# Nanobody variants against a ParE-like toxin domain

The target is a ParE-like toxin domain-containing protein from Poribacteria bacterium.

Target sequence: MNNSQFEHIRNQKFITLLRKLPTHIQRRAAKQFQILQDHPLYPSLHFKKVSGLWSLRITDDYRALGYEENGTIIWFWIGKHDEYERRI

Starting nanobody, numbered sequentially like the target: EVQLVESGGGLVQPGGSLRLSCAASDYLVRIDDAGWYRQAPGKGREFVAAIFGGDSTLYADSVKGRFTISRDNSKNTVYLQMNSLRAEDTAVYYCAATLEYDPDTLYWGQGTQVTVSS

Folding the sequences together gives this model.
Amino acid sequence: MNNSQFEHIRNQKFITLLRKLPTHIQRRAAKQFQILQDHPLYPSLHFKKVSGLWSLRITDDYRALGYEENGTIIWFWIGKHDEYERRI
Amino acid sequence: EVQLVESGGGLVQPGGSLRLSCAASDYLVRIDDAGWYRQAPGKGREFVAAIFGGDSTLYADSVKGRFTISRDNSKNTVYLQMNSLRAEDTAVYYCAATLEYDPDTLYWGQGTQVTVSS
């Protein structure tokens, strides 16, 4: 186990949503999650807790949401910024 | 140019405690998100702890329950209280932060040595 990282899990709902997105968004999401594992303060992530949920910026137009459970963040949603604003 | 300045490192015995501090060199420049990373000899830099606006915190699994990150906005200073130190905590500890006026740039300190040895 890597003792230096906060644990992140992308659940099946997240994966299903991700696979429906344009390919370039899928690649950007993979990159952002790779950065998040090692460098949570990286500025382009905009990684913050908003309205009880953890928020991650994928691009200007796409966000991901997760909830914290027992020291793990479970990522359950990814989508466009306007739908993100309705969920937070 | 704004610099982050760490202090509080040193030599301690296993089970001991240290408190690290990180402050911006210009008191008029407000720290936004901040955290600590560490680098042991021969290893890559690894995340330790972060504190975000609204006081949310995040810890690496290896330090949960032993380290506490906090801030004092009146002093524009971020702290890392390190308790129950172990030999594997030996590293150079780096403060990292974004500033309110420039939230897209991550600033780094010079590092402070923490050595845990009997």

Every structure and effect on binding described here comes from computation, not from experiment.

## CDR1 and CDR2

What do p.Asp32Tyr and p.Asp33His, in the binder's CDR1, do to the starting design?

Result: Predicted affinity increases, and this variant becomes the current lead. Both aspartates lose their salt bridges to target Lys48. Tyr32 finds no steady partner, His33 only grazes target Leu41, Phe47 and Lys48, and framework Phe47 of the binder gains contact with target Phe6. These contacts do not readily explain the gain.

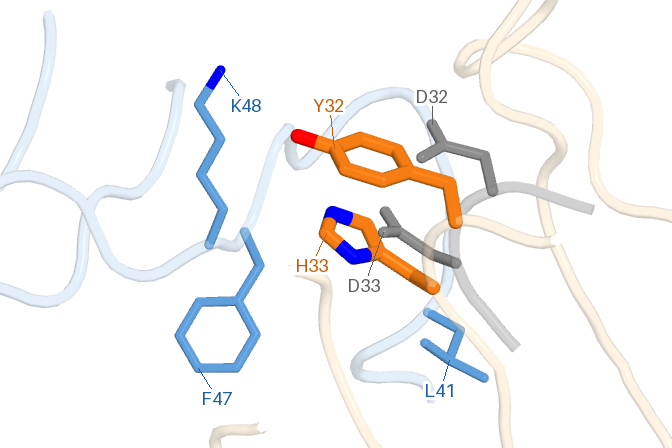
The p.Asp33His and p.Asp32Tyr replacements (old side chains gray, new orange) with target Leu41, Phe47 and Lys48 (blue). The close-ups each come from a single predicted structure, whose polar contacts are dashed; the text follows the consensus of the predictions, so the two can differ.

How does the current lead respond to p.Asp55Gly, p.Ser56Gly and p.Leu58Met in CDR2?

Result: The set is predicted to be harmless but no help, so it is not kept. The pose shifts. Binder position 56 gives up packing against target Lys49 and Trp54, while position 58 keeps target Pro40 and trades Phe6 and Phe47 for Gln37. CDR1 gains contacts as binder Phe52 loses some, so the changes may cancel.

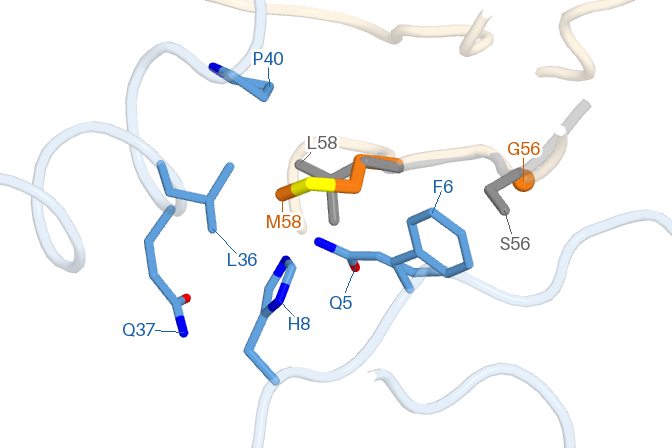
The p.Leu58Met and p.Ser56Gly replacements near target Phe6, Gln37 and Pro40, with the old binder overlaid on the new pose.

What about p.Ser56Gly and p.Leu58Met without the replacement at 55?

Result: This variant is inferior by the score and is dropped. The pose shifts, with much the same exchange of contacts. It differs from the previous variant only in keeping binder Asp55, which suggests that a flexible glycine there helps the loop accommodate the other replacements.

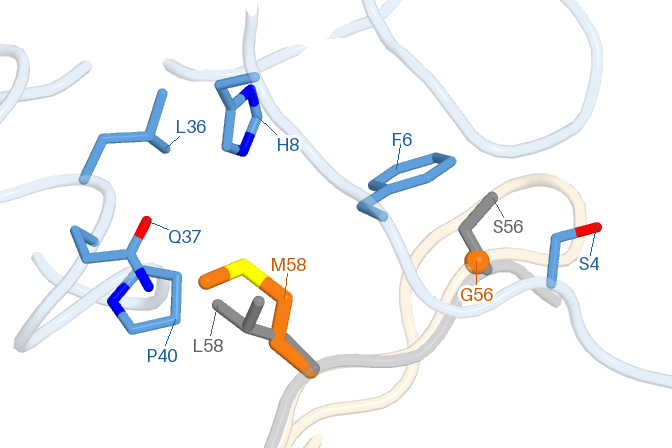
The p.Leu58Met and p.Ser56Gly replacements near target Ser4, Phe6, Gln37 and Pro40, with the old binder overlaid on the new pose.

How do p.His33Arg, p.Ser56Ala and p.Leu58Gln fare together?

Result: Predicted affinity decreases sharply, and no reliable binding arrangement emerges. Polar glutamine may suit target Phe6, Pro40 and Phe47 less well than leucine, and arginine would bring positive charge near target Lys48. Neither explanation is tested separately.

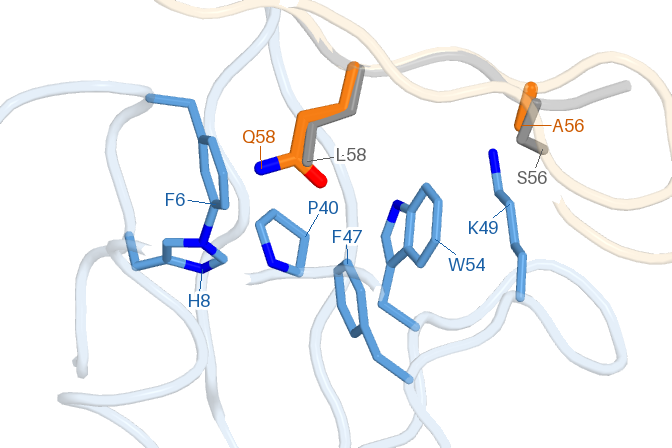
The p.Leu58Gln and p.Ser56Ala replacements, overlaid on the earlier pose, with target Phe6, Pro40, Phe47, Lys49 and Trp54.

What follows from pairing p.Ala34Gly with p.Ser56Gly?

Result: The pair is predicted to be very harmful, leaving the binder's placement uncertain. Binder Ala34 only brushes target Leu41, but glycine could loosen the base of CDR1. Other Gly56 variants keep a defined pose, which casts suspicion on position 34 without isolating it.

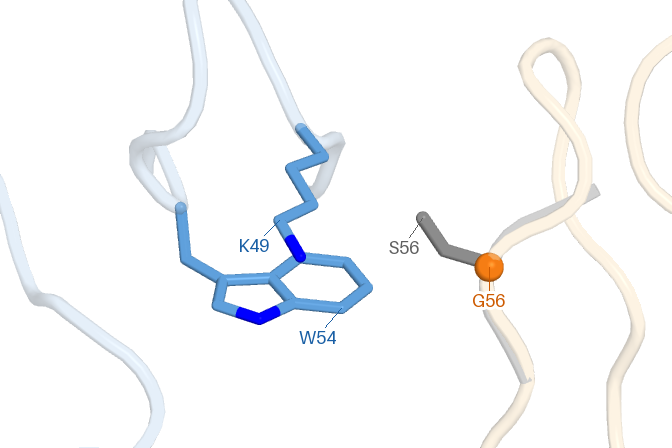
The p.Ser56Gly replacement, overlaid on the earlier pose, beside target Lys49 and Trp54.

## CDR3 and the CDR2 turn

What happens when p.Asp55Gly and p.Ser56Gly join p.Pro103Glu in CDR3?

Result: The variant is superior by the score and becomes the current lead. Where binder Pro103 skims target Pro43, Glu103 forms a salt bridge with target Lys48. The glycines lie lightly against target Lys49 and Trp54, and binder Leu106 gains packing with target Leu41. The charge pair is a plausible contributor, though credit belongs to the set.

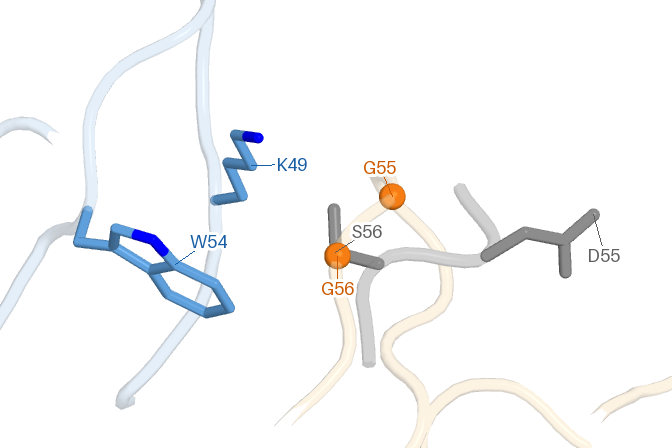
The p.Ser56Gly and p.Asp55Gly replacements beside target Lys49 and Trp54.

On this background, what is the effect of p.Val29Ser with p.Leu58Met?

Result: The pair is predicted to be helpful and is carried forward. Binder position 29 has no steady contact before or after. Met58 keeps target Pro40 and exchanges Phe6 for Gln37 as the pose shifts. Binder Tyr32 now packs against target Lys48 and hydrogen-bonds to the Lys49 backbone, while His33 bonds to the target Phe47 backbone. Met58 also appears in variants that bring no gain, so its value seems to depend on context.

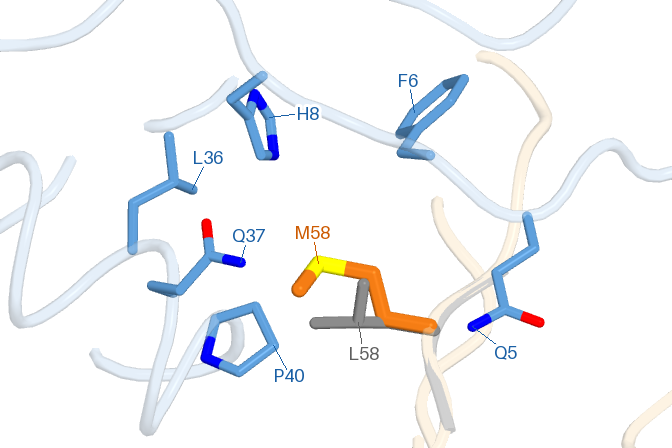
The p.Leu58Met replacement among target Phe6, His8, Gln37 and Pro40, with the old binder overlaid on the new pose.

How does p.Asp104Ser in CDR3 compare with the current lead?

Result: Predicted affinity decreases. Binder Asp104 hydrogen-bonds to target His46, whereas serine merely grazes target Pro43. The shorter, neutral side chain probably cannot replace the carboxylate as the histidine's partner.

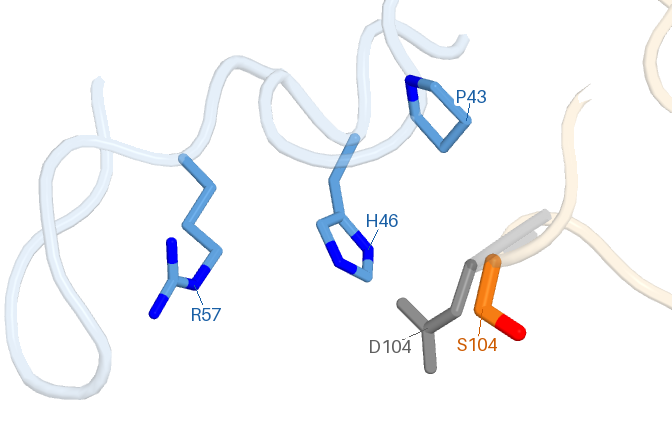
The p.Asp104Ser replacement with target Pro43, His46 and Arg57.

What does p.Gly55Ser do in the CDR2 turn?

Result: It is predicted to be strongly harmful. Both residues only brush target Phe6 and Trp54, serine adds a faint contact with target Glu68, and the binder even gains contacts elsewhere. Contacts therefore do not explain the loss. In this pose, the turn may need a backbone shape that glycine adopts most easily.

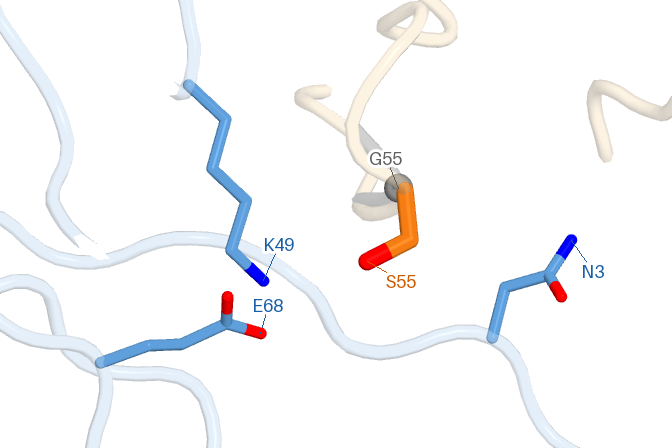
The p.Gly55Ser replacement with target Asn3, Lys49 and Glu68.

How does a variant with p.Gly56Ile and p.Leu106Gly perform?

Result: It is far inferior by the score and has no dependable pose. Isoleucine adds branched bulk where binder Gly56 skims target Asn3, Ser4 and Phe6. Glycine at 106 removes the side chain that rests on target Pro43. Crowding, lost packing or both could be responsible.

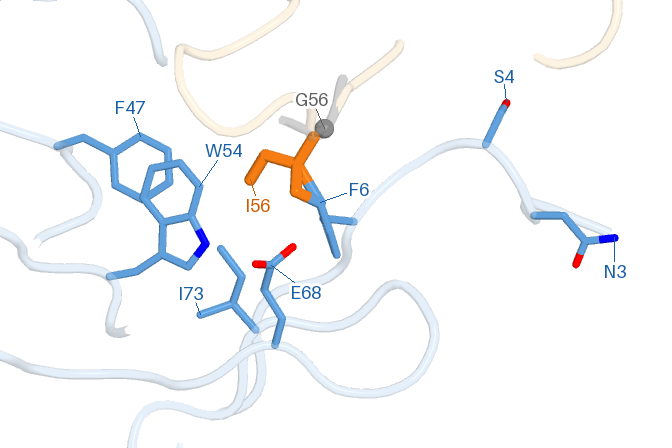
The p.Gly56Ile replacement with nearby target residues, including Asn3, Ser4, Phe6 and Trp54.

## Around target Phe6, Pro40 and residues 46 to 49

What is the effect of p.His33Leu alone?

Result: Predicted affinity decreases steeply. Binder His33 packs against target Leu41 and Phe47 and hydrogen-bonds to the latter's backbone, but leucine keeps only Leu41. The pose shifts, and binder Tyr32 loses its backbone partner too. Histidine's combination of a flat ring and polar nitrogens appears to hold CDR1 in place.

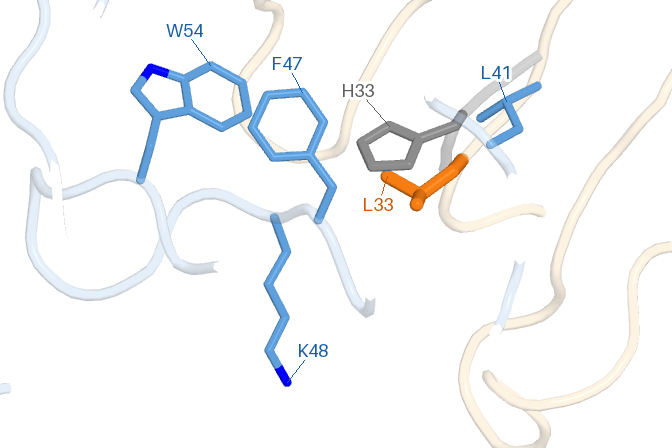
The p.His33Leu replacement with target Leu41, Phe47, Lys48 and Trp54.

What happens with p.Phe52Lys in CDR2?

Result: The replacement is predicted to be very harmful, and the binder cannot be placed with confidence. Its Phe52 lies against target Phe6, Pro40 and Phe47. Lysine removes the aromatic ring and would put a charge on this nonpolar patch, probably at a high cost in lost hydration.

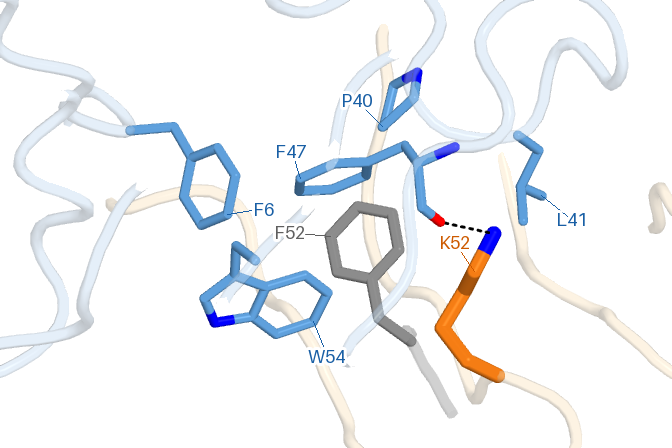
The p.Phe52Lys replacement with target Phe6, Pro40, Leu41, Phe47 and Trp54.

How do p.Tyr32Val and p.Thr57Asn affect the current lead?

Result: The variant is inferior by the score. Val32 loses tyrosine's contacts with target Lys48 and Lys49. Binder Thr57 packs against target Asn3 and pairs backbone to backbone with Ser4 and Phe6, whereas Asn57 only grazes Phe6 in a shifted pose. Threonine's preference for extended strands may support that pairing, but the two effects cannot be separated.

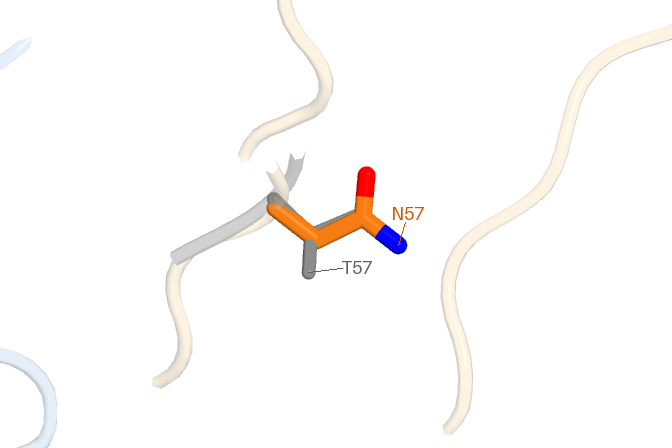
The p.Thr57Asn replacement, with the old binder overlaid on the new pose and no target residue near enough to draw.

What comes of combining p.Tyr32Asn, p.Met58Leu and p.Asp104Leu?

Result: Predicted affinity decreases, and the pose shifts. Asn32 has no steady partner, Leu58 keeps target Pro40 but swaps Gln37 for Phe47, and Leu104 cannot hydrogen-bond to target His46. The loss at 104 echoes the serine variant, though any of the replacements may contribute.

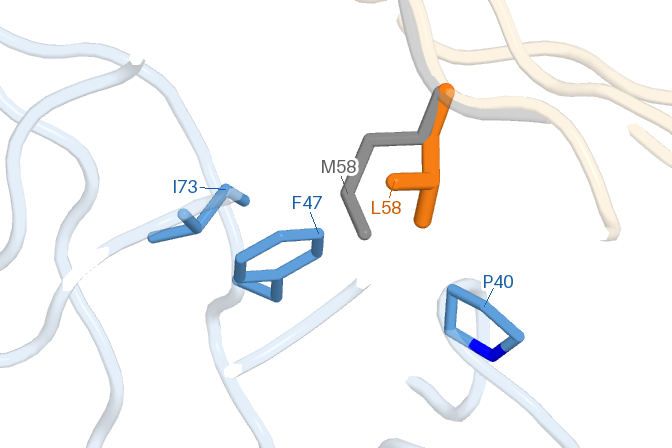
The p.Met58Leu replacement with target Pro40, Phe47 and Ile73, with the old binder overlaid on the new pose.

How does p.Met58Thr fare alongside p.Asp104Ile?

Result: By the score, this variant is much inferior. The shorter Thr58 retains target Pro40 but no longer reaches Gln37. Ile104 packs against target His46 without aspartate's hydrogen bond. Lost reach and lost polarity may both matter.

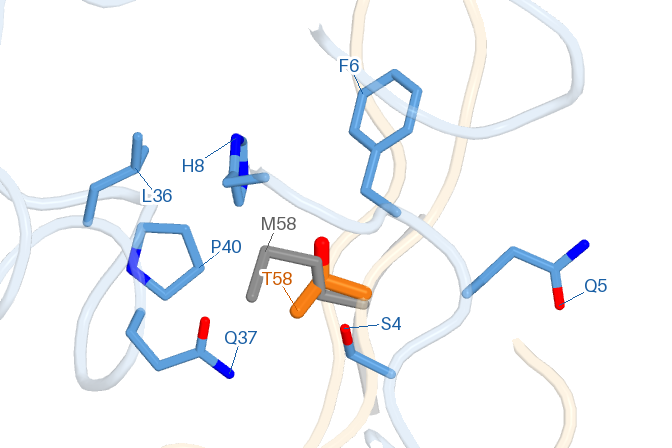
The p.Met58Thr replacement with target Phe6, His8, Gln37 and Pro40.

What does p.Tyr32Asp, a return to the starting residue, do?

Result: It is predicted to be harmful. Asp32 does not recover its original salt bridge to target Lys48, and tyrosine's packing and hydrogen bond disappear. Binder Met58 also loses target Gln37. This single replacement supports a role for Tyr32 in the current pose, probably because its long, polar-tipped ring reaches both target Lys48 and the Lys49 backbone.

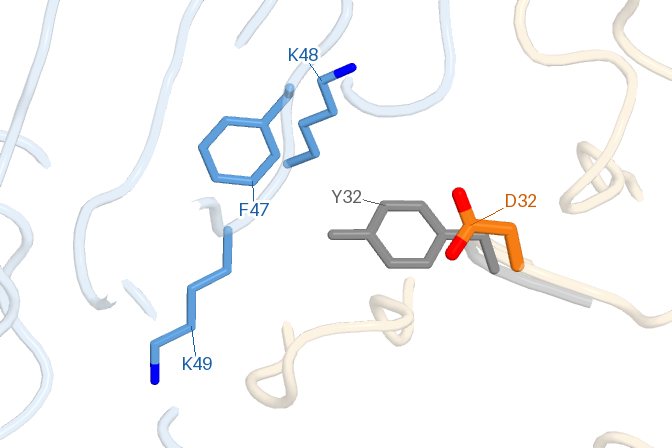
The p.Tyr32Asp replacement with target Phe47, Lys48 and Lys49.

What is the combined effect of p.Tyr32Ile, p.Gly56Gln and p.Thr57Lys?

Result: Predicted affinity decreases greatly. The pose shifts, and although Gln56 packs against target Lys49 and Trp54, Ile32 makes no steady contact and Lys57 loses the backbone pairing with target Ser4 and Phe6. The new packing seems a poor exchange for those anchors.

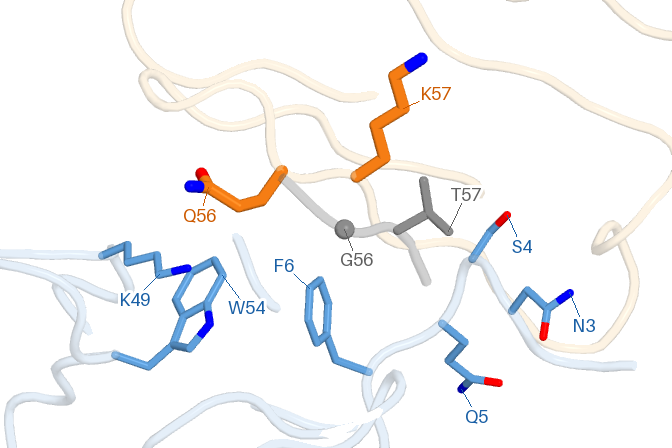
The p.Thr57Lys and p.Gly56Gln replacements with target Asn3, Ser4, Phe6, Lys49 and Trp54.

## Beside target Leu41

How does the binder respond to p.Ala50Ser with p.Phe52Met?

Result: The pair is predicted to be strongly harmful. Ser50 still touches target Leu41, and Met52 keeps phenylalanine's partners while adding Leu41. Only binder Met58's contact with target Gln37 is lost, which hardly explains so large a drop. A rigid ring may fit better at 52, or a hydroxyl at 50 may be unwelcome beside leucine.

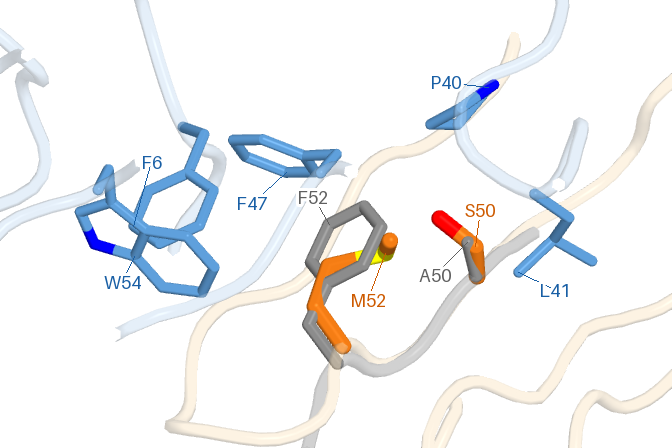
The p.Phe52Met and p.Ala50Ser replacements with target Phe6, Pro40, Leu41, Phe47 and Trp54.

What does p.Ala34Phe do at the base of CDR1?

Result: Predicted affinity increases, and the variant becomes the current lead. Like alanine, Phe34 only brushes target Leu41. Elsewhere, binder Tyr37 gains packing with target His39, binder Leu106 with target Leu41, and binder Lys64 forms a salt bridge with target Glu7, while binder Ala50 loses Leu41. The benefit is probably indirect, perhaps through firmer packing within the nanobody.

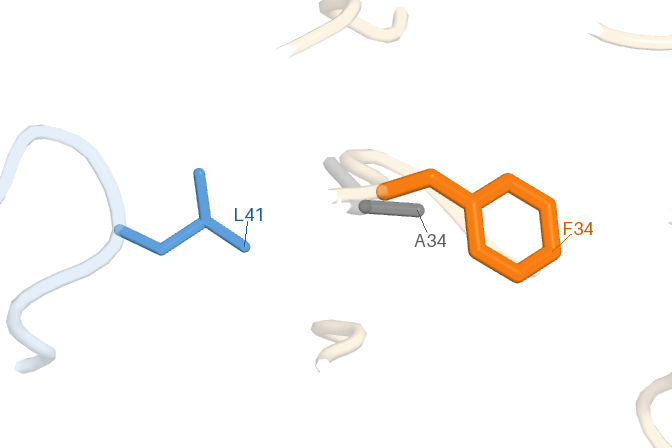
The p.Ala34Phe replacement beside target Leu41.

## The interface as a whole

The best design overall carries p.Val29Ser, p.Asp32Tyr, p.Asp33His, p.Ala34Phe, p.Asp55Gly, p.Ser56Gly, p.Leu58Met and p.Pro103Glu. It is far superior to the start by the score, and its interface is predicted with confidence.

Final sequence: EVQLVESGGGLVQPGGSLRLSCAASDYLSRIYHFGWYRQAPGKGREFVAAIFGGGGTMYADSVKGRFTISRDNSKNTVYLQMNSLRAEDTAVYYCAATLEYDEDTLYWGQGTQVTVSS

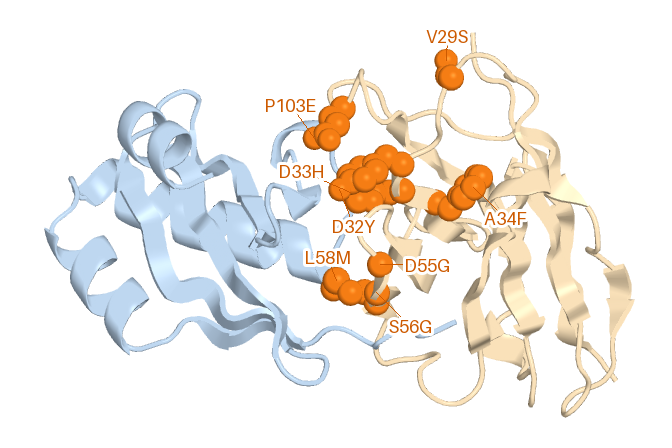
The final complex, with the target pale blue, the binder pale orange and side chains that differ from the start as orange spheres.

The predictions favor nonpolar cover for target Phe6, Pro40 and Phe47, centred on an aromatic ring at binder position 52. Beside it, a long, flexible Met58 reaches target His8, Gln37 and Pro40. The binder's framework contributes Tyr37 against target His39, Phe47 against target Asp38 and Pro40, and Lys64 opposite target Glu7. Binder Leu106 covers target Leu41 and Pro43.

Around this patch, they favor well-placed hydrogen bonds: binder Tyr32 and His33 to the backbone of target Lys49 and Phe47, binder Thr57 along the target's N-terminal segment, and binder Asp104 to target His46. Binder Glu103 stays against target Lys48, though in the final model it packs there rather than forming a salt bridge. Glycine at binder position 55 and phenylalanine at 34 appear to help through shape, with little direct contact.

The predictions argue against a charge at binder position 52, a purely nonpolar side chain at 33, serine at 55, and giving up the ring at 32 or the carboxylate at 104. Bulk at 56 and replacements of Thr57 also look unfavorable, although they are tested only alongside other changes.